Interface edits in a minibinder against a Corallococcus exercitus AbiEii/AbiGii family protein

The binder covers a mostly helical surface, bordered by loops, on a nucleotidyl transferase AbiEii/AbiGii toxin family protein from Corallococcus exercitus. This surface mixes nonpolar side chains with acidic and basic ones. The binder has 73 residues in three helices and meets the target with the first two and the loop between them. All structures and effects on binding are computed, not measured.

Target sequence: MIAAEKLRALCQQMDEYEQRKNPASRARDFYDLHACIRYARVDLTEHRALMEGIFASKDVPLGLLRLLPEERHREFHRRSWSAVEAAVTGEVLEPFDFYFDFVCAEVARLQAAGMV

Starting binder sequence: PIQALLNLLGSAGDMGEDPTLEEKAAHFASYLELAAFILKEYGSEFTPKQRELFDKHAAEVKANYEAVMKALQ

Modelled complex:
């Protein structure tokens, strides 16, 4: 649920989301998604109904995830990385691009599984 | 891995746009499940600082969940 909510939130920042009001940079979500998938071992390909339900509850087309890897989103979300660096303590962070690329690979996995 | 998971637990206050009370309840319930996972998998390996941080974040999630459940009554 946590990872699915964060993916939905990232899609809600896109121009393509019809109900979008005030788009905001969400660099923290990429850091959090990495932790969910790598360390909490969430496998979203096993949770199709959950993904569909969470996206549908806010009228977010699941297909918007196909757009997330585009470079315009990398630069938009990079804007808040300094806030993540200030807030996250007790570990050596990778660059933002590491977390962005990790999420791009996860989107590719979801595409290969026929979910997006 | 321990610190990244503790930072994730600390993000429970970051919700999507316009959550209903029922959505808030499900959100905090999932973070309680995350807290249980972290404690089971890594609790014996916490440093004193990590234990302090875990207890803080877990208590905040629990308090928020209870407040939402009370509001749903």
């Amino acid at each position: 649920m946590i990872a699915a909510e964060k993916l939905r939130a990232l899609c809600q920042q896109m121009d393509e989301y019809e109900q979008r009001k005030n788009p905001a940079s969400r660099a923290r979500d990429f850091y959090d998604l990495h932790a969910c998938i790598r360390y909490a071992r969430v496998d979203l390909t096993e949770h199709r109904a959950l993904m569909e339900g969470i996206f549908a509850s806010k009228d977010v087309p699941l297909g918007l995830l196909r757009l997330l890897p585009e470079e315009r989103h990398r630069e938009f979300h990079r804007r808040s990385w300094s806030a993540v660096e200030a807030a996250v303590t007790g570990e050596v962070l990778e660059p933002f691009d590491f977390y962005f690329d990790f999420v791009c690979a996860e989107v590719a996995r979801l595409q290969a599984a026929g979910m997006v | 891995p321990i610190q990244a998971l503790l930072n994730l637990l600390g993000s429970a206050g970051d919700m999507g746009e316009d959550p209903t009370l029922e959505e808030k309840a499900a959100h905090f319930a999932s973070y309680l499940e995350l807290a249980a996972f972290i404690l089971k998998e890594y609790g014996s390996e916490f440093t004193p600082k990590q234990r302090e941080l875990f207890d803080k974040h877990a208590a905040e999630v629990k308090a928020n969940y209870e407040a939402v459940m009370k509001a749903l009554q």

Binder helix 1 lies along target Tyr31, Asp32, Ala35, Cys36, Tyr39 and Ala40 and reaches the Thr89–Glu91 loop. Helix 2 meets target Met1, Ile2 and Glu5, with salt bridges to Lys58 at one end and Arg41 at the other. Each variant is made from, and compared with, the best design so far, and its edits are carried forward only where stated.

Variant 1. L8F+E23Q is predicted to weaken binding greatly. In helix 1, binder Leu8 sits against target Asp32, Ala35 and Cys36. Phe8 also reaches target Ile2 and Lys6, while binder Leu34 loses its contact with Ile2. In helix 2, neutral Gln23 gives up the salt bridge that Glu23 makes with target Lys58. Crowding by the ring, the lost charge pair or both may be responsible.

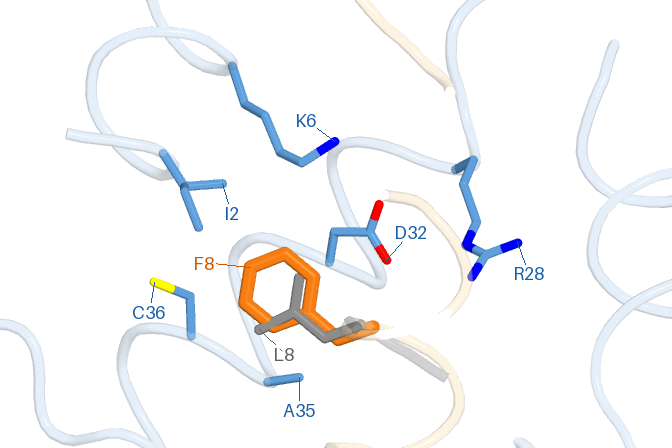
L8F, with the old side chain in gray, the new one in orange and target residues, including Ile2, Asp32, Ala35 and Cys36, in blue. Throughout, dashed lines are the polar contacts of just the one model drawn; the text follows the consensus of the predictions, so the two can differ.

Variant 2. P1A+E52K is predicted to be advantageous. At the binder's N terminus, Ala1 rests against target Tyr39 as Pro1 does. Position 52, in helix 3, has no lasting contact with the target with either charge. The contacts do not explain the gain, and neither edit can be credited alone. Both are carried forward.

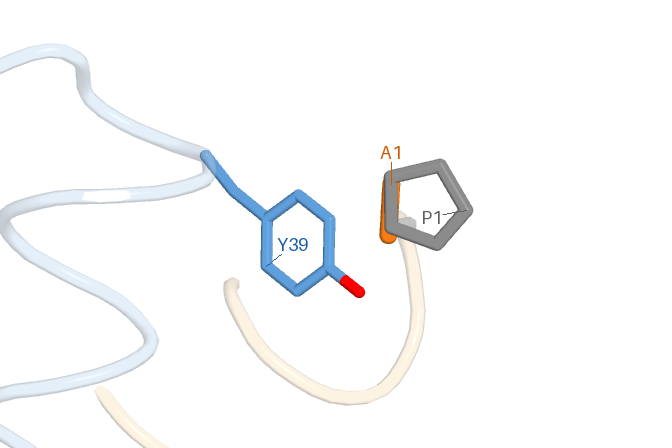
P1A beside target Tyr39.

Variant 3. D18Y+A26L is predicted to be damaging. In the best design so far, binder loop residue Asp18 forms a salt bridge with target Lys21 and a backbone hydrogen bond to target Lys58. Uncharged Tyr18 keeps only the backbone bond. In helix 2, Leu26 contacts target Met1 just as Ala26 does. The lost charge or the added bulk could matter, but the contacts leave the cause open.

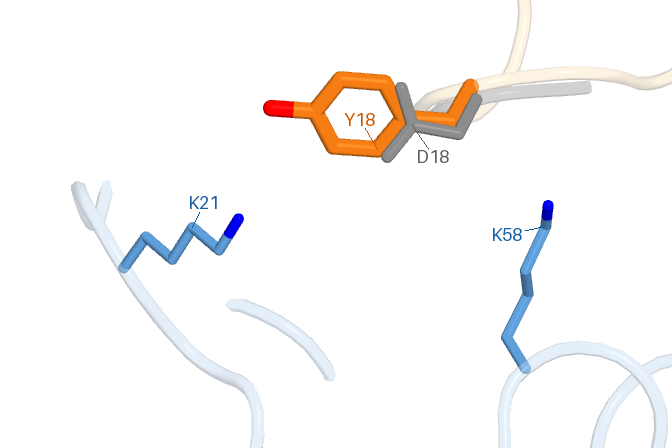
D18Y with target Lys21 and Lys58.

Variant 4. M15V+A36E+K40R+Q50H is predicted to strengthen binding. Binder position 15 lies in the loop, 36 and 40 in helix 2, and 50 in helix 3, and none holds a steady contact with the target before or after. An indirect effect on the binder's shape is possible, but the contacts offer no explanation. All four edits join the best design so far.

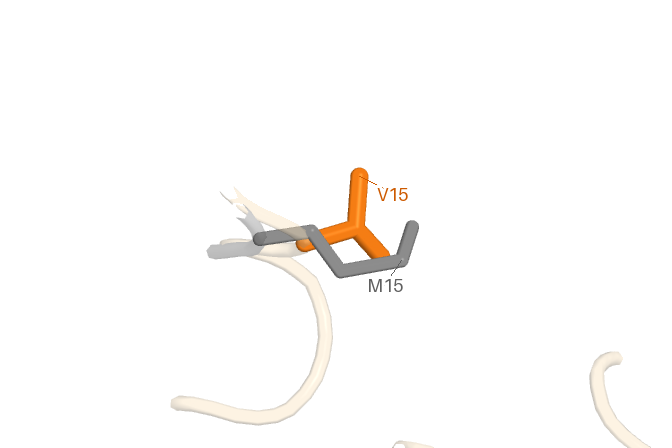
M15V, with no target residue near enough to be drawn.

Variant 5. For A4L+F37D, the prediction is weaker binding. In helix 1, Leu4 keeps the contact of Ala4 with target Tyr39 and adds target Tyr31. In helix 2, Phe37 lies against target Ala40 and Arg41, whereas Asp37 engages neither, despite a charge that could pair with arginine. The links from binder Asn7 to target Glu91 and from binder Asp18 to target Lys21 also disappear. Loss of the aromatic packing is a likely contributor.

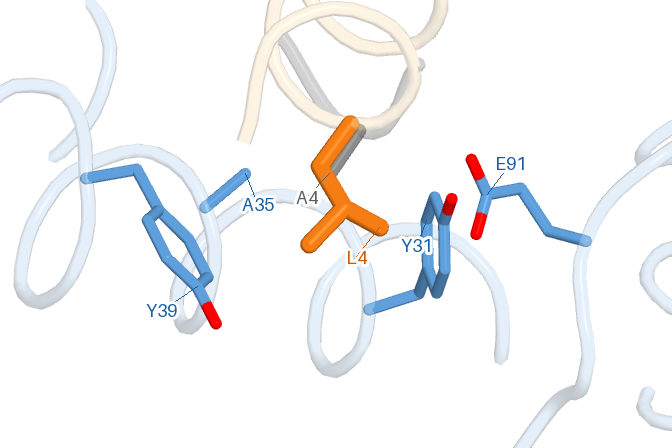
A4L among target Tyr31, Ala35, Tyr39 and Glu91.

Variant 6. P19D+P48D+H50Q+M69K is predicted to be tolerated, with binding about unchanged. In the binder loop, Pro19 only grazes target Lys58, while Asp19 forms a salt bridge with it. Neighboring Asp18 loses its bonds to target Lys21 and Lys58, so the gain and losses may cancel. The three helix 3 positions form no stable contact with the target. The edits are not kept.

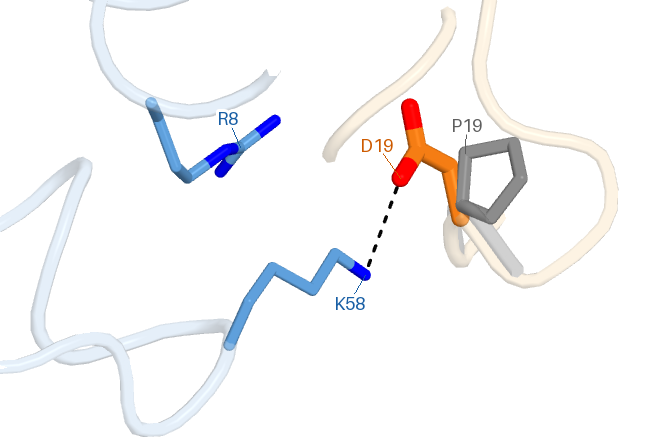
P19D with target Arg8 and Lys58.

Variant 7. A1F+S11K+D14E+E41D is predicted to be severely damaging. Binder Phe1 retains the contact with target Tyr39. In helix 1, Ser11 scarcely meets the target, but Lys11 brings a positive charge against target Arg28. Lengthening binder loop residue Asp14 to glutamate removes its salt bridge with target Arg26, and shortening Glu41 in helix 2 removes its bridge with target Arg41. Repulsion and lost charge pairs plausibly add up, and an acid's reach appears to matter as well as its charge.

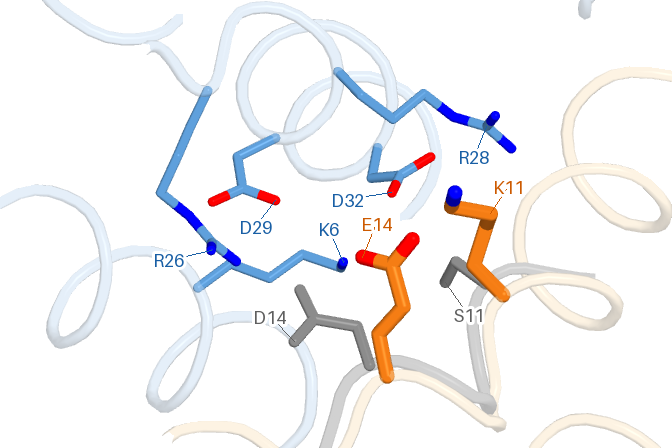
S11K+D14E with target Lys6, Arg26, Arg28, Asp29 and Asp32.

Variant 8. A1F+E23A is predicted to weaken binding sharply. Binder Phe1 again lies against target Tyr39, while Ala23 cannot replace the salt bridge from Glu23 to target Lys58. Binder Asn7, Asp18 and Phe37 also lose contacts. Removal of the acid is a likely cause, as in variant 1, although a cost from Phe1 cannot be excluded.

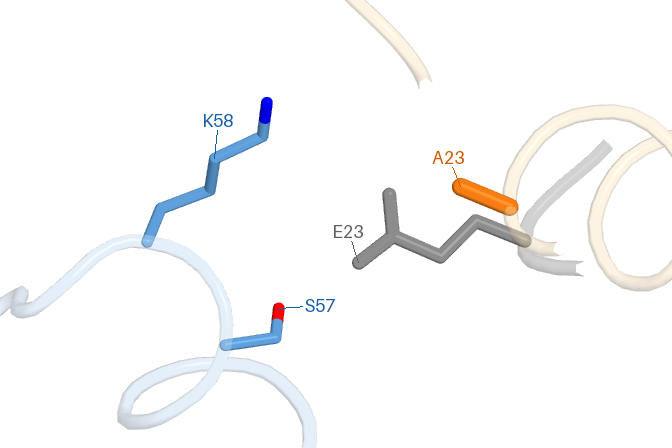
E23A beside target Ser57 and Lys58.

Variant 9. The pair A4K+D14H is predicted to be damaging. Binder Lys4 stays against target Tyr39 and gains a salt bridge with target Glu91, which binder Gln3 no longer touches. Binder His14 exchanges the salt bridge with target Arg26 for packing against Arg26 and Arg28 and a hydrogen bond to target Asp29. Binder Asn7 and Ser11 gain hydrogen bonds too. The lost Asp14 charge pair may outweigh these additions, but the contacts do not clearly account for the result.

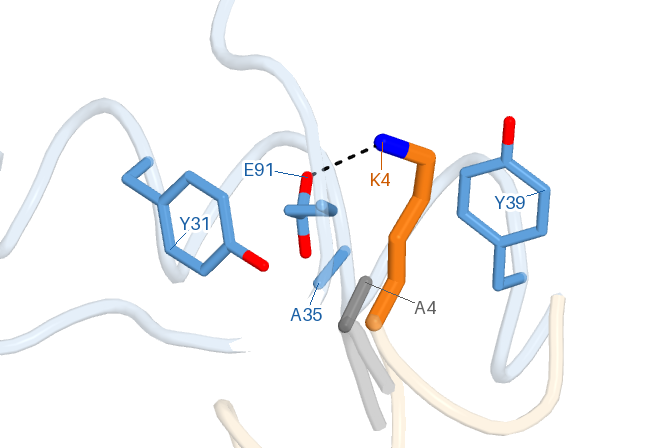
A4K among target Tyr31, Ala35, Tyr39 and Glu91.

Variant 10. With L5M+H27Y, binding is predicted to weaken greatly. In helix 1, Met5 keeps the contacts of Leu5 with target Tyr39 and Ala40 and adds Ala35. In helix 2, His27 packs against target Glu5 and hydrogen-bonds to it, whereas Tyr27 only brushes target Met1 and Glu5. Binder Phe37 also loses target Arg41. The longer tyrosine may be unable to place its hydroxyl where the imidazole meets the carboxylate.

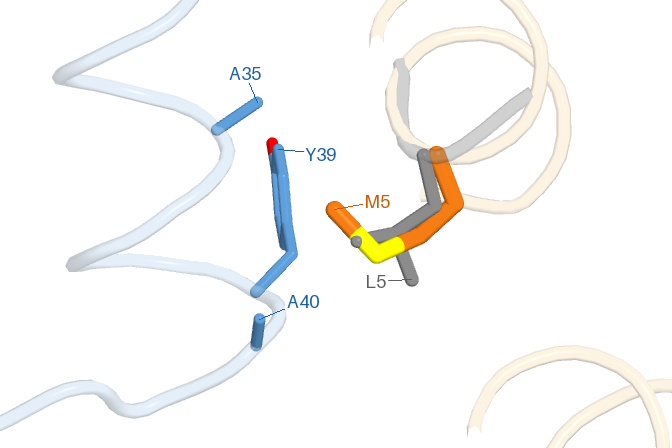
L5M with target Ala35, Tyr39 and Ala40.

Variant 11. L8I+L34W is predicted to be highly damaging. Binder Ile8 keeps target Asp32 and gains Ile2, but loses Ala35 and Cys36. In helix 2, Leu34 touches only target Ile2, while Trp34 extends to Cys36 and Ala40 as well. Binder Gln3 loses its hydrogen bond to the target Thr89 backbone, and binder Leu5 loses target Ala40. The β-branched isoleucine and the large indole may together unseat helix 1.

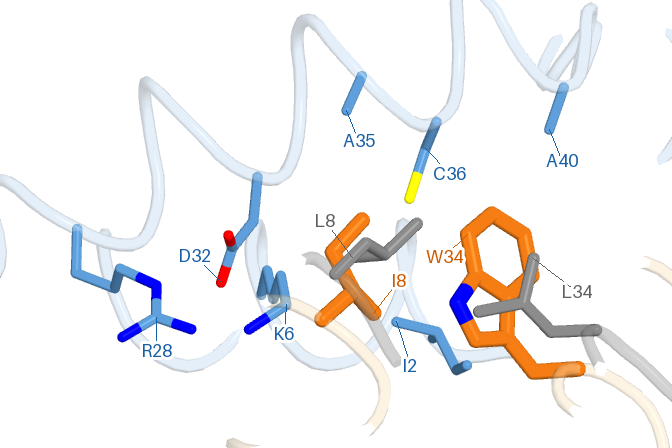
L8I+L34W with target residues including Ile2, Asp32, Ala35, Cys36 and Ala40.

Variant 12. Much weaker binding is predicted for A1L+L5Y+L8V+E23L. The replaced binder residues cover target Asp32, Ala35, Cys36, Tyr39 and Ala40 and supply the salt bridge to target Lys58. The variant cannot be placed on the target with confidence, so its new contacts are unknown. Reshaping so much packing while removing a charge pair may disrupt the fit as a whole.

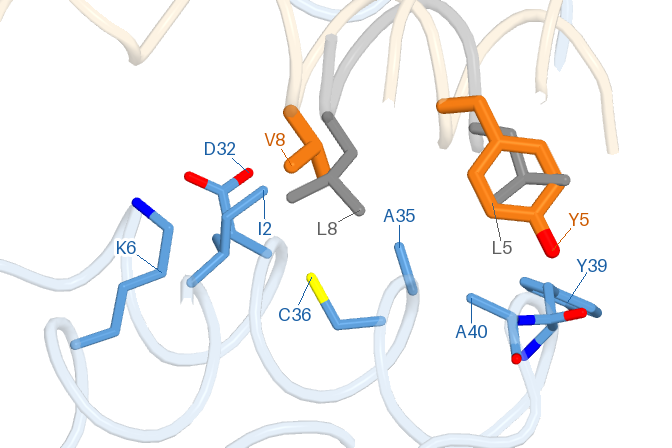
L5Y+L8V with target residues including Asp32, Ala35, Cys36, Tyr39 and Ala40.

Variant 13. L8N+D14N is predicted to weaken binding. The binder's polar Asn8 keeps target Asp32 but leaves Ala35 and Cys36, and its neutral Asn14 makes only glancing contact with target Arg26 in place of a salt bridge. Binder Ser11 gains hydrogen bonds to target Arg28 and Asp32, while binder Ala26 and Phe37 lose packing. The new bonds apparently do not make up for the lost nonpolar cover and charge pair.

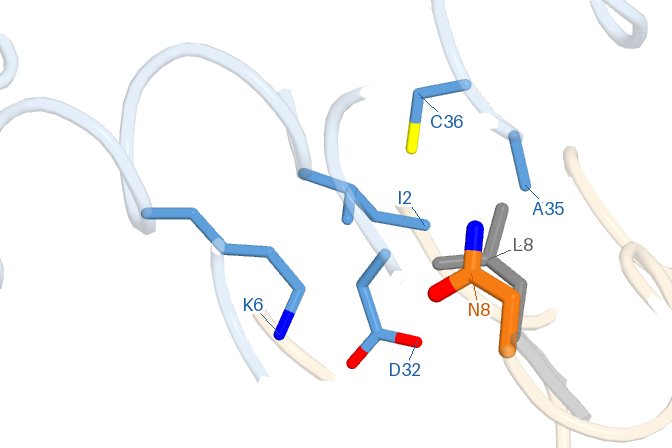
L8N with target Ile2, Lys6, Asp32, Ala35 and Cys36.

Variant 14. The set P19Y+E22K+E36A+M69K is predicted to be tolerated, with no clear change. Where binder Pro19 skims target Lys58, Tyr19 hydrogen-bonds to target Glu5 and Arg8 and packs against Glu5. This may be offset by binder Asp18 losing its bridge to target Lys21 and binder Gln3 losing packing with target Thr89. The other edited positions, in helices 2 and 3, have no persistent target contact. The best design so far is unchanged.

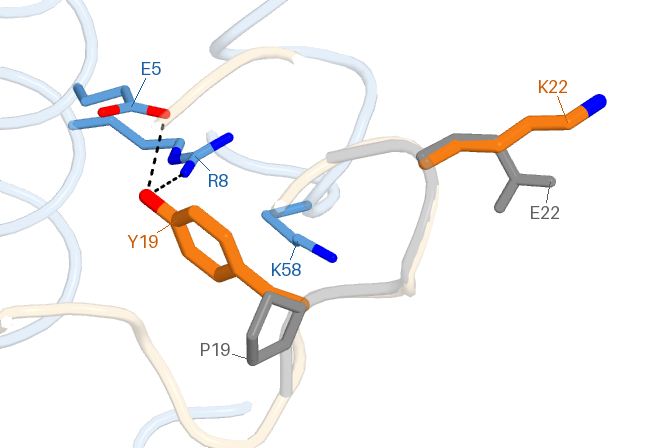
P19Y+E22K with target Glu5, Arg8 and Lys58.

Variant 15. D18Q+F37I is predicted to be damaging. Binder Gln18 loses both the salt bridge to target Lys21 and the backbone bond to Lys58. Binder Ile37 does not hold the contacts of Phe37 with target Ala40 and Arg41, and the bridge from binder Glu41 to that arginine also goes. Because variant 6 tolerates loss of the same Asp18 bonds, position 37 is the likelier cause, suggesting that the ring's reach matters beyond its hydrophobicity.

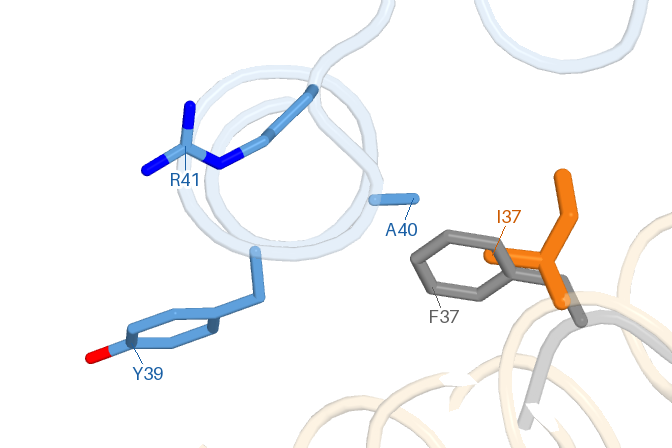
F37I beside target Tyr39, Ala40 and Arg41.

Variant 16. Q3F+A26W is predicted to leave binding about the same. In helix 1, Phe3 still lies against target Thr89 and Gly90, but lacks the contact of Gln3 with target Glu91 and its hydrogen bond to the Thr89 backbone. Binder Asn7 now bonds to that backbone, perhaps compensating. Binder Trp26 loses the contact with target Met1, and binder His27 keeps its hydrogen bond to target Glu5 without the packing. Neither edit is kept.

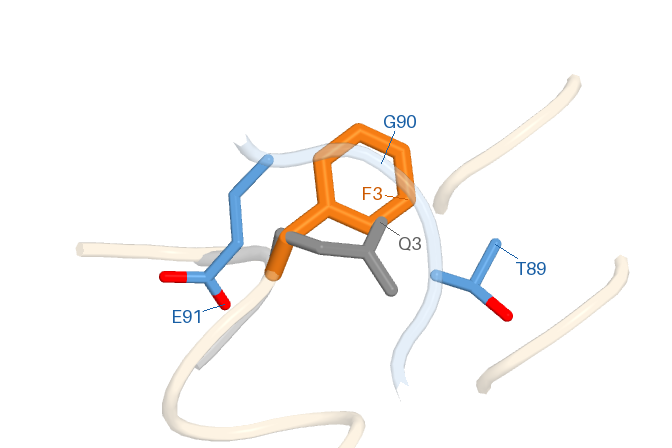
Q3F with target Thr89, Gly90 and Glu91.

Variant 17. Y31T+E41K is predicted to weaken binding severely. In helix 2, binder Tyr31 packs against target Ile2, which the smaller Thr31 hardly reaches. Binder Lys41 replaces the salt bridge to target Arg41 with a close pair of positive charges. Binder Leu34 and Phe37 lose their contacts with target Ile2 and Arg41, respectively. Both lost packing and repulsion probably contribute.

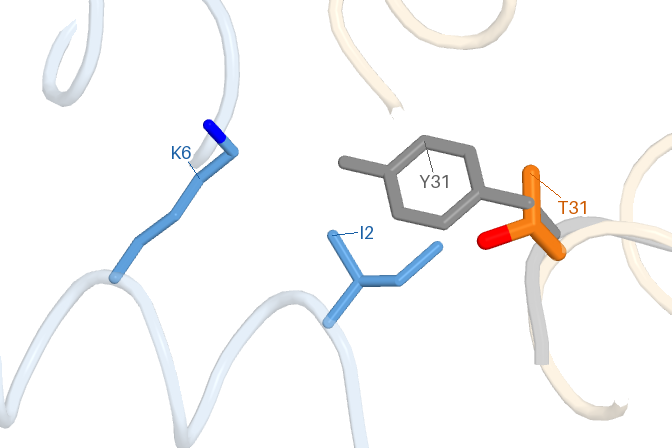
Y31T beside target Ile2 and Lys6.

The best design overall is variant 4, which carries P1A+M15V+A36E+K40R+Q50H+E52K. It is predicted to bind far more strongly than the starting design, and its interface is modelled with confidence.

Final binder sequence: AIQALLNLLGSAGDVGEDPTLEEKAAHFASYLELAEFILREYGSEFTPKHRKLFDKHAAEVKANYEAVMKALQ

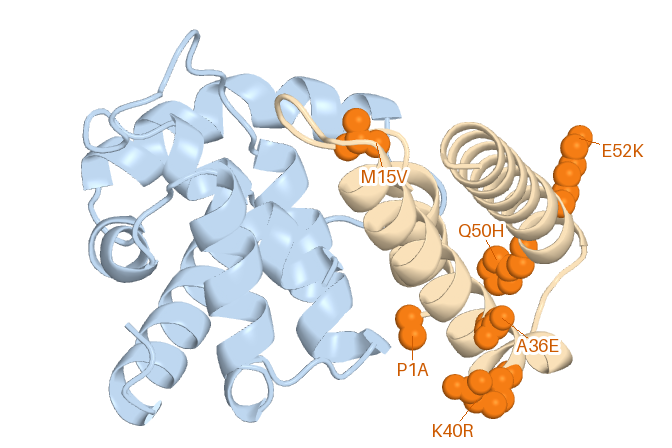
The final complex, with the target in pale blue, the binder in pale orange and the side chains that differ from the start as orange spheres.

Every variant combines edits, so preferences at single positions are inferences. The predicted gains come from edits that lie outside the interface or, at binder position 1, keep the same contact, and their cause is unexplained. At the interface, the predictions favor closely fitted nonpolar side chains: binder Leu8 on target Ala35 and Cys36, binder Ala4 and Leu5 on target Tyr39, binder Tyr31 and Leu34 on target Ile2, and an aromatic ring at binder position 37 over target Ala40 and Arg41. Around these, they favor the binder acids Glu23, Glu41 and Asp14 opposite target Lys58, Arg41 and Arg26, respectively, and a hydrogen bond from binder His27 to target Glu5.

Binder positions 3 and 19 appear more permissive, and position 26 accepts tryptophan in one combination. The predictions disfavor designs with an aromatic, β-branched or polar residue at binder position 8, a smaller side chain at 31 or 37, tyrosine at 27, neutralized or resized acids at 14, 23 and 41, or a lysine facing target Arg28 or Arg41.